A patch of aromatic and aliphatic side chains, spread over β-strands and bordered by loops and charged groups, poses a double problem: a partner must cover the nonpolar surface while leaving the polar groups satisfied. Such a site occurs on a DUF1934 domain-containing protein from Halobacteroidaceae, approached here by a helical minibinder of 66 residues.

The target sequence is: MTKEVSIKITGKQKNGTEETEINNHTKGKFYNKQGTYYLRYQEEAKGLKGVNTTLKIEDNQVTLIRQGKVRTIQEFMPQTKTKFDYKTPYGRLELEIEVEILNVNIGSRAGEINLKYQLYDKQGLIGTNWLNIVYKEE

The starting binder is: NEKLKQLLREWYDALKSGDKEAVEETQYRVLKHMYLNPYQIHDDPELDKIMMEVLVEIDEYERRNQ

Here is the predicted structure of the unmutated complex.
């Protein structure tokens, strides 16, 4: 059963000495398929215009999937380094995620994901991201 | 958008020069910036123009090096 949800995404991104805050409020869909939960919404920012984002939520893993002119499949698994491709009309970049914190609290009416992870490229650490995602049935 | 425009201009210049190492380095800088800052990119006609010019130059560069 697909539910309409409000989604609040907040977080912080630190790369070197620069910090950027993330604060995004949108609406999307929440559904369960064979015990796996999905949170799906359309990106509204210019850098991601026309891109749909799906969070695939499992017991010990979250996968962020972007589809459109920007394409990624980013796996977040505790104590695991994972590689992914960032694909755009301007080219492809291979990156690596190292998850420090993954907390998932999923309910049929509301839920929360907390995520802290580091990003790497071939030359080393790019930055650290904190992300909090909350959804609520409307 | 000023940092992204700067990086795109550097990539454009590298593409025109044909210096393969410069092209690869400047492309990575652009892609990293776009990945890390997708919510910091705003509507800007100058940015749109630069992005179009870069896309055209990428196609020409790839054709010359295929």
């Amino acid at each position: 059963m697909t539910k309409e949800v409000s989604i609040k995404i907040t977080g912080k991104q630190k790369n070197g000495t620069e910090e950027t805050e993330i604060n995004n409020h949108t609406k999307g869909k929440f559904y369960n398929k064979q015990g796996t939960y999905y949170l799906r919404y359309q990106e509204e920012a210019k850098g991601l215009k026309g891109v749909n984002t799906t969070l695939k939520i499992e017991d010990n893993q979250v996968t962020l999937i972007r589809q459109g002119k920007v394409r990624t499949i980013q796996e977040f698994m505790p104590q695991t380094k994972t590689k992914f491709d960032y694909k755009t009309p301007y080219g492809r970049l291979e990156l690596e995620i190292e998850v420090e914190i993954l907390n998932v609290n999923i309910g049929s009416r509301a839920g929360e994901i907390n995520l802290k992870y580091q990003l790497y490229d071939k030359q080393g650490l790019i930055g650290t991201n904190w992300l909090n995602i909350v959804y609520k049935e409307e | 958008n000023e940092k992204l425009k700067q990086l795109l201009r550097e990539w454009y210049d590298a593409l025109k020069s044909g210096d393969k190492e410069a092209v690869e380095e400047t492309q990575y800088r652009v892609l990293k910036h776009m990945y890390l800052n997708p919510y910091q990119i705003h509507d800007d006609p100058e940015l749109d123009k630069i992005m179009m010019e870069v896309l055209v130059e990428i196609d020409e560069y790839e054709r010359r090096n295929q």

All structures here are computer models, and all effects on binding are predicted from them, not measured. Each candidate is made from the template, the best design so far, and its swaps are carried forward only if it becomes the new template. Swapped residues always belong to the binder.

The first candidate combines Y28->L in helix 2 with M51->Y in helix 3, where the old residues rest on target L93 and Y90, respectively. The prediction places it below the template. Y51 still meets Y90, but L28 only grazes L93. Poorer packing there may be responsible, though either swap could contribute.

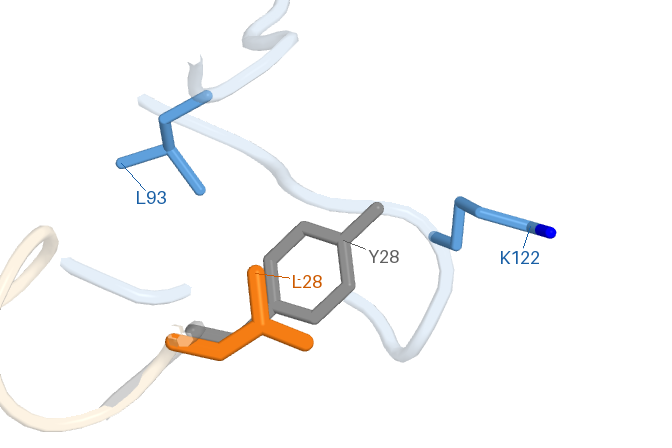
Y28->L beside target L93 and K122, with the old side chain gray, the new one orange and target residues blue. Each close-up shows one of several predicted models, with close polar atoms joined by dashes; the text goes by what most predictions agree on, which may be fewer bonds.

Next come Y35->F and D43->E. In helix 2, Y35 lies against target F84, Y86, L95 and L119 and hydrogen-bonds to Q74, while the binder's loop residue D43 brushes target K46. The pair makes predicted binding little different. F35 keeps the nonpolar contacts but loses Q74, and E43 forms a salt bridge with K46. The hydroxyl seems dispensable, unless the bridge masks its loss.

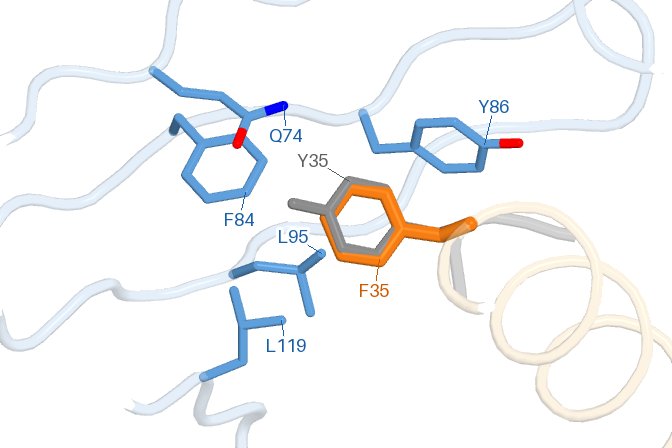
Y35->F among target Q74, F84, Y86, L95 and L119.

M51->I puts a branched side chain in place of the methionine lying on target Y90. Modeling suggests that the binder retains its affinity. Isoleucine reaches the same ring, so either aliphatic shape appears to serve.

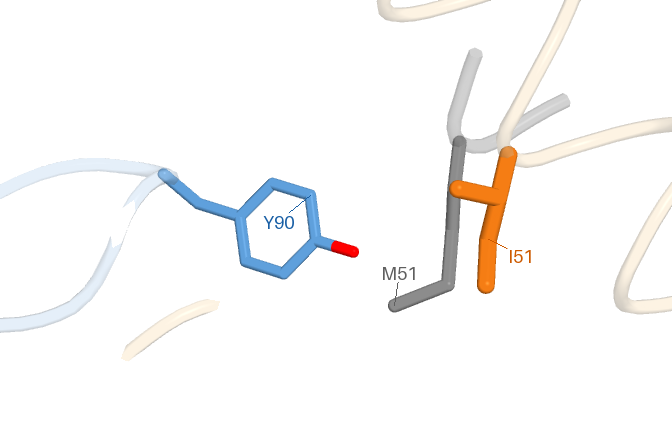
M51->I next to target Y90.

Y35->D exchanges the ring in the target's nonpolar cluster around Y86 and L95 for a short carboxylate. With it introduced, predicted affinity falls steeply. No reliable bound arrangement emerges. The likely cost is twofold: aromatic packing disappears, and a charge would have to shed water among hydrophobic neighbors.

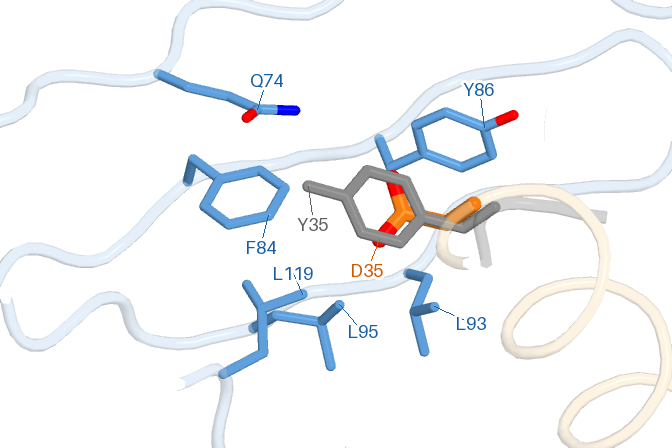
Y35->D with target Q74, F84, Y86, L93, L95 and L119.

Y39->V alters the end of helix 2, where tyrosine hydrogen-bonds to target E43 and R66 and leans on A45 and L48. The binder's modeled hold loosens. Valine merely skims target G47, and binder Y35 loses its hydrogen bonds to target Q74 and Y86. This wider disturbance may matter more than the local loss.

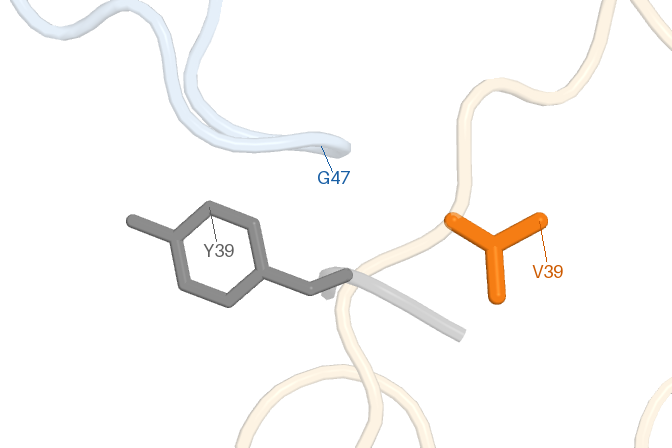
Y39->V near target G47, with the old binder laid onto the new pose.

Y28->F and Y35->H change the helix 2 rings that face target L93 and the cluster around Y86, respectively. Predicted affinity is greatly diminished, and the complex cannot be modeled with confidence. The smaller, more polar histidine is the likelier cause, given the aspartate result, but its effect is not isolated.

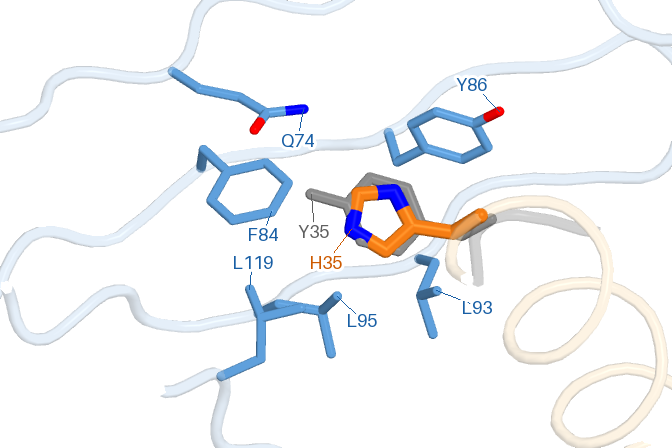
Y35->H with target Q74, F84, Y86, L93, L95 and L119.

L36->N replaces a helix 2 leucine that touches target I126 and bonds through its backbone to target Q13. The calculation puts this candidate below the template. The backbone bond survives but the I126 contact goes, suggesting that an amide is a poor substitute for hydrocarbon here.

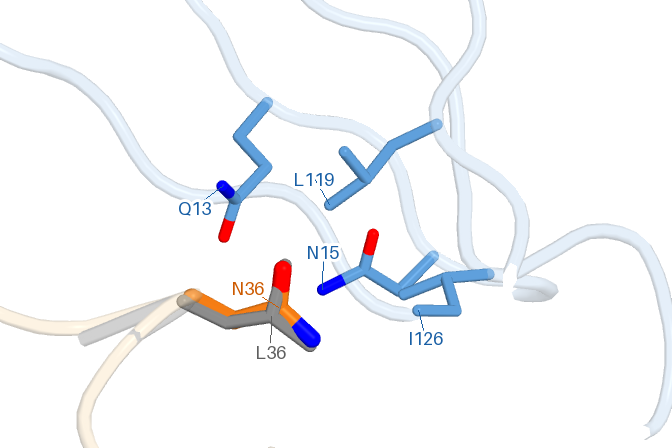
L36->N near target Q13, N15, L119 and I126.

Q40->H changes the last residue of helix 2, which rests on target T20. The swap leaves expected binding about the same. Histidine instead hydrogen-bonds to the backbone of target E21, apparently an even trade at the edge of the site.

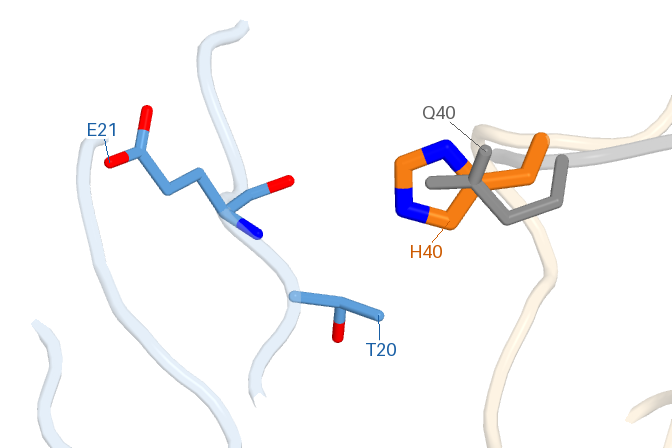
Q40->H beside target T20 and E21.

K32->N and N37->H arrive together in helix 2, where K32 lies along target I126 and N37 scarcely reaches target Q13. Modeling suggests that the binder loses affinity. H37 gains packing and a hydrogen bond with target T20, while N32 makes only glancing contacts. Lysine's long hydrocarbon stem may be worth more than that gain.

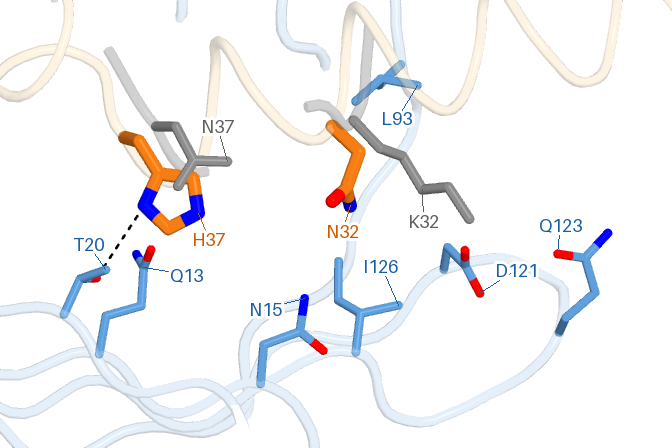
K32->N and N37->H amid target Q13, N15, T20, L93 and I126.

Y39->D puts an acid where tyrosine bonds to target E43 and R66. With this swap, computed affinity holds steady. Aspartate hardly reaches target A45, but binder P38 gains packing and a backbone hydrogen bond with target G47, which may compensate. Unlike in the valine candidate, binder Y35 keeps its hydrogen bonds.

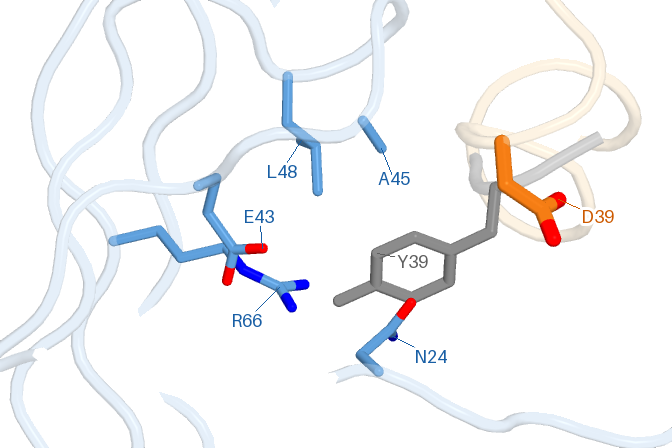
Y39->D with target N24, E43, A45, L48 and R66.

P38->A, late in helix 2, is paired with H42->K in the following loop. The proline sits on target L48, and the histidine grazes target K46. The predicted hold tightens, and this candidate becomes the template. A38 and K42 make much the same contacts as before, so these do not explain the gain. Alanine may suit the helix better, but neither swap can be credited alone.

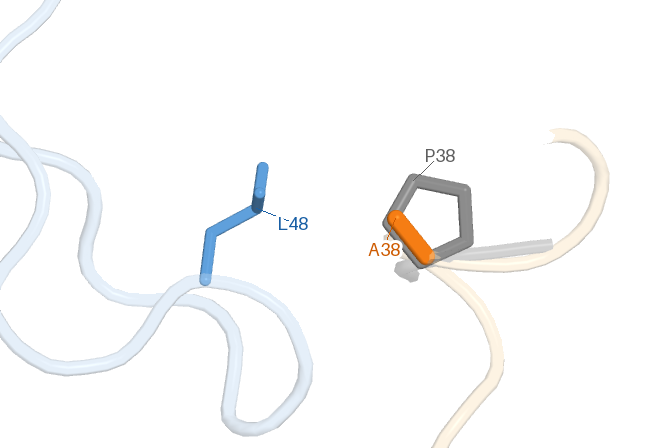
P38->A against target L48.

Y35->V and D43->E alter the ring in the target's nonpolar cluster and the acid near target K46. Predicted affinity is diminished relative to the new template. E43 forms salt bridges with target K46 and K49, but V35 reaches only Y86 and L95 of the cluster. Valine is probably too short, and the ion pairs seem unable to repay the loss.

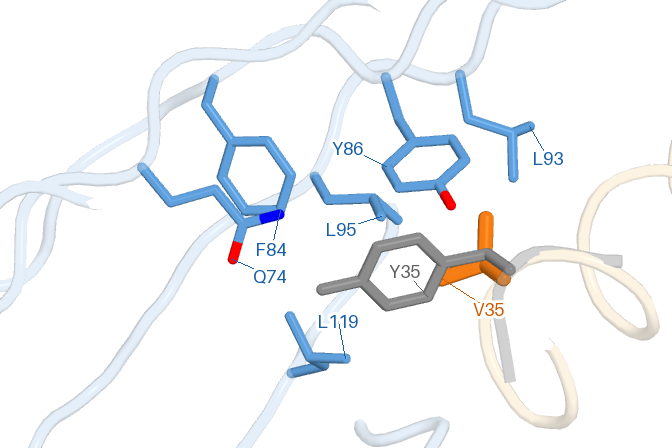
Y35->V among target Q74, F84, Y86, L93, L95 and L119.

Y35->I replaces the same ring, now with L55->Q in helix 3, where leucine covers target P89 and Y90. The prediction ranks the pair below the template. I35 touches target Y86, L93 and L95 but misses F84, L119 and Q74, and Q55 has little contact with Y90. Lost nonpolar packing at either position could account for the result.

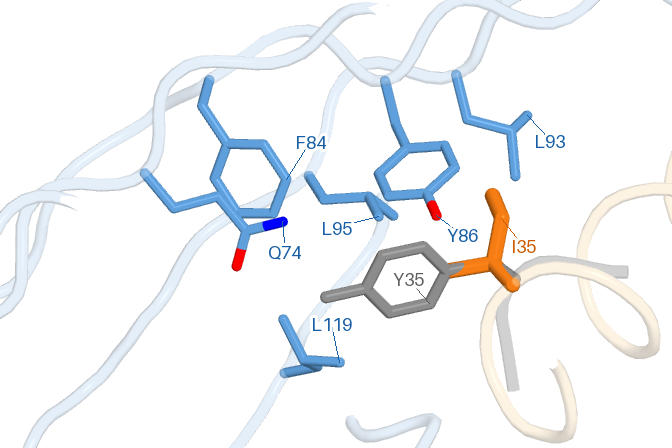
Y35->I among target Q74, F84, Y86, L93, L95 and L119.

M52->E changes a helix 3 residue with no lasting contact to the target. It makes predicted binding stronger and joins the template. Glutamate has no steady partner either, so the contacts offer no explanation. A longer-range electrostatic effect is one possibility.

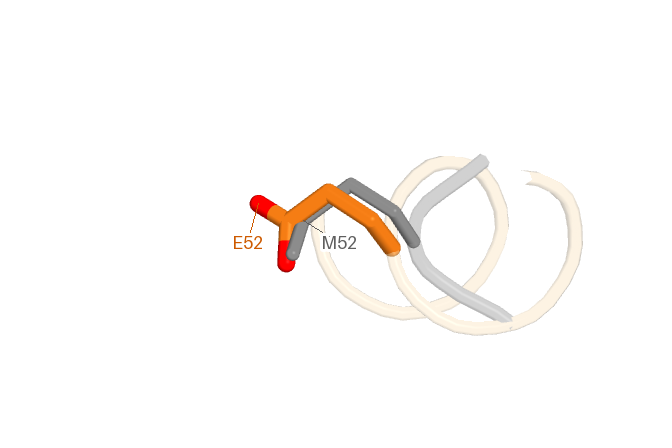
M52->E, with no target residue close enough to draw.

L31->G removes a side chain in the middle of helix 2 that spans target Y90, G91, R92 and L93. Modeling suggests a large loss of affinity. Glycine retains only a faint contact with L93. It probably leaves a gap in the interface, and its flexibility may also weaken the helix.

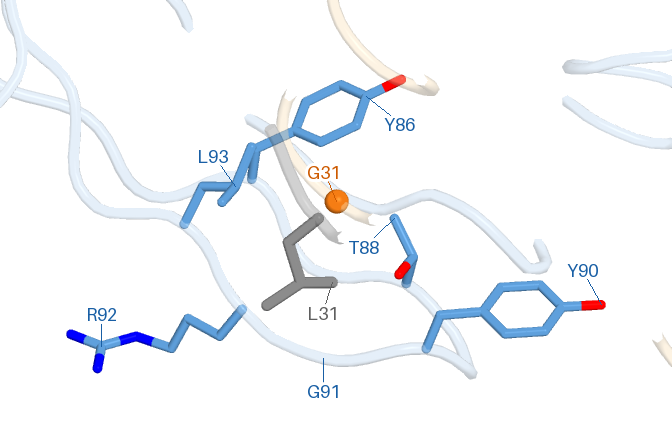
L31->G facing target Y86, T88, Y90, G91, R92 and L93.

K3->E reverses a charge in helix 1, at a position that does not engage the target. With it introduced, expected affinity stays level. E3 also finds no partner, which suggests that added negative charge is not helpful everywhere.

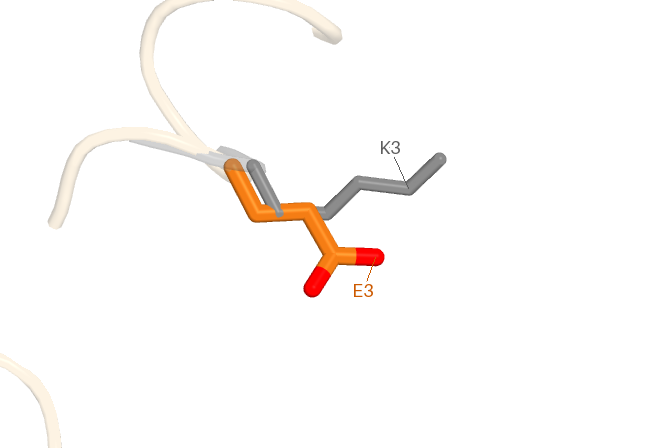
K3->E, with no target residue near enough to show.

W11->F shrinks the helix 1 aromatic that rests on target Y90. The computed hold tightens, and the swap enters the template. F11 itself only brushes Y90, but binder L31 now also reaches target Y86 and T88, and the backbone of binder M51 hydrogen-bonds to Y90. The smaller ring may let the target loop settle closer.

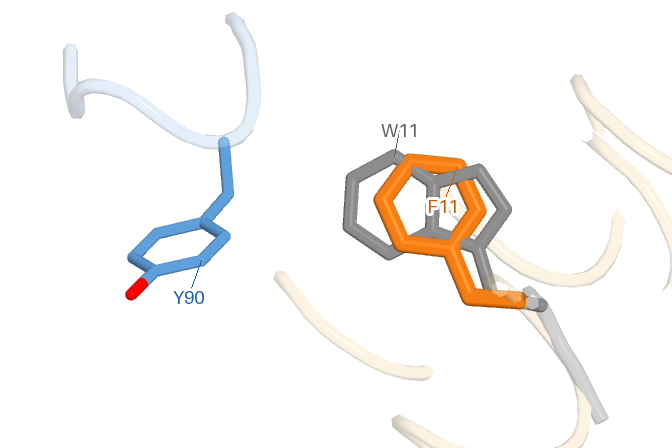
W11->F beside target Y90.

Y39->K replaces the tyrosine that bonds to target E43 and R66 and lies over A45 and L48. Predicted affinity is retained, and the template stands. Lysine keeps the packing on A45 and L48 but loses the hydrogen bonds and brings a like charge near R66, so those bonds appear inessential.

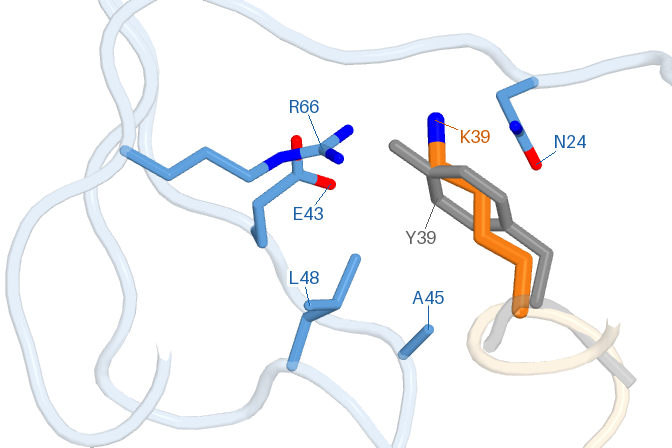
Y39->K with target N24, E43, A45, L48 and R66.

The best design carries P38->A, H42->K, M52->E and W11->F. It is predicted to bind far better than the starting binder, with a confidently modeled interface.

Its sequence is: NEKLKQLLREFYDALKSGDKEAVEETQYRVLKHMYLNAYQIKDDPELDKIMEEVLVEIDEYERRNQ

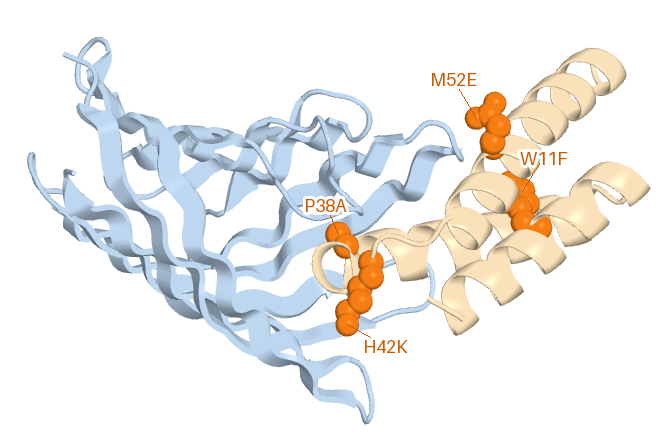
The final complex, with the target pale blue, the binder pale orange and side chains that differ from the start as orange spheres.

The predictions favor a binder anchored by helix 2, with leucine at position 31 across target Y90 to L93, and tyrosine or perhaps phenylalanine at 35 against target F84, Y86, L95 and L119. Around these, they favor keeping binder L36 and, on the evidence of paired swaps, Y28 and the long side chain of K32. Target Y90 is best met by aliphatic residues at binder positions 51 and 55, with phenylalanine preferred to tryptophan at 11. Binder A38 with K42, and E52, are also favored, although direct contacts do not show why.

Binder position 40 accepts histidine, and 39 accepts either charge but not valine. The largest predicted penalties, and so the changes most to avoid, come with removing the side chain at 31 or placing a small polar or charged residue at 35, where candidates with short branched side chains also fall behind.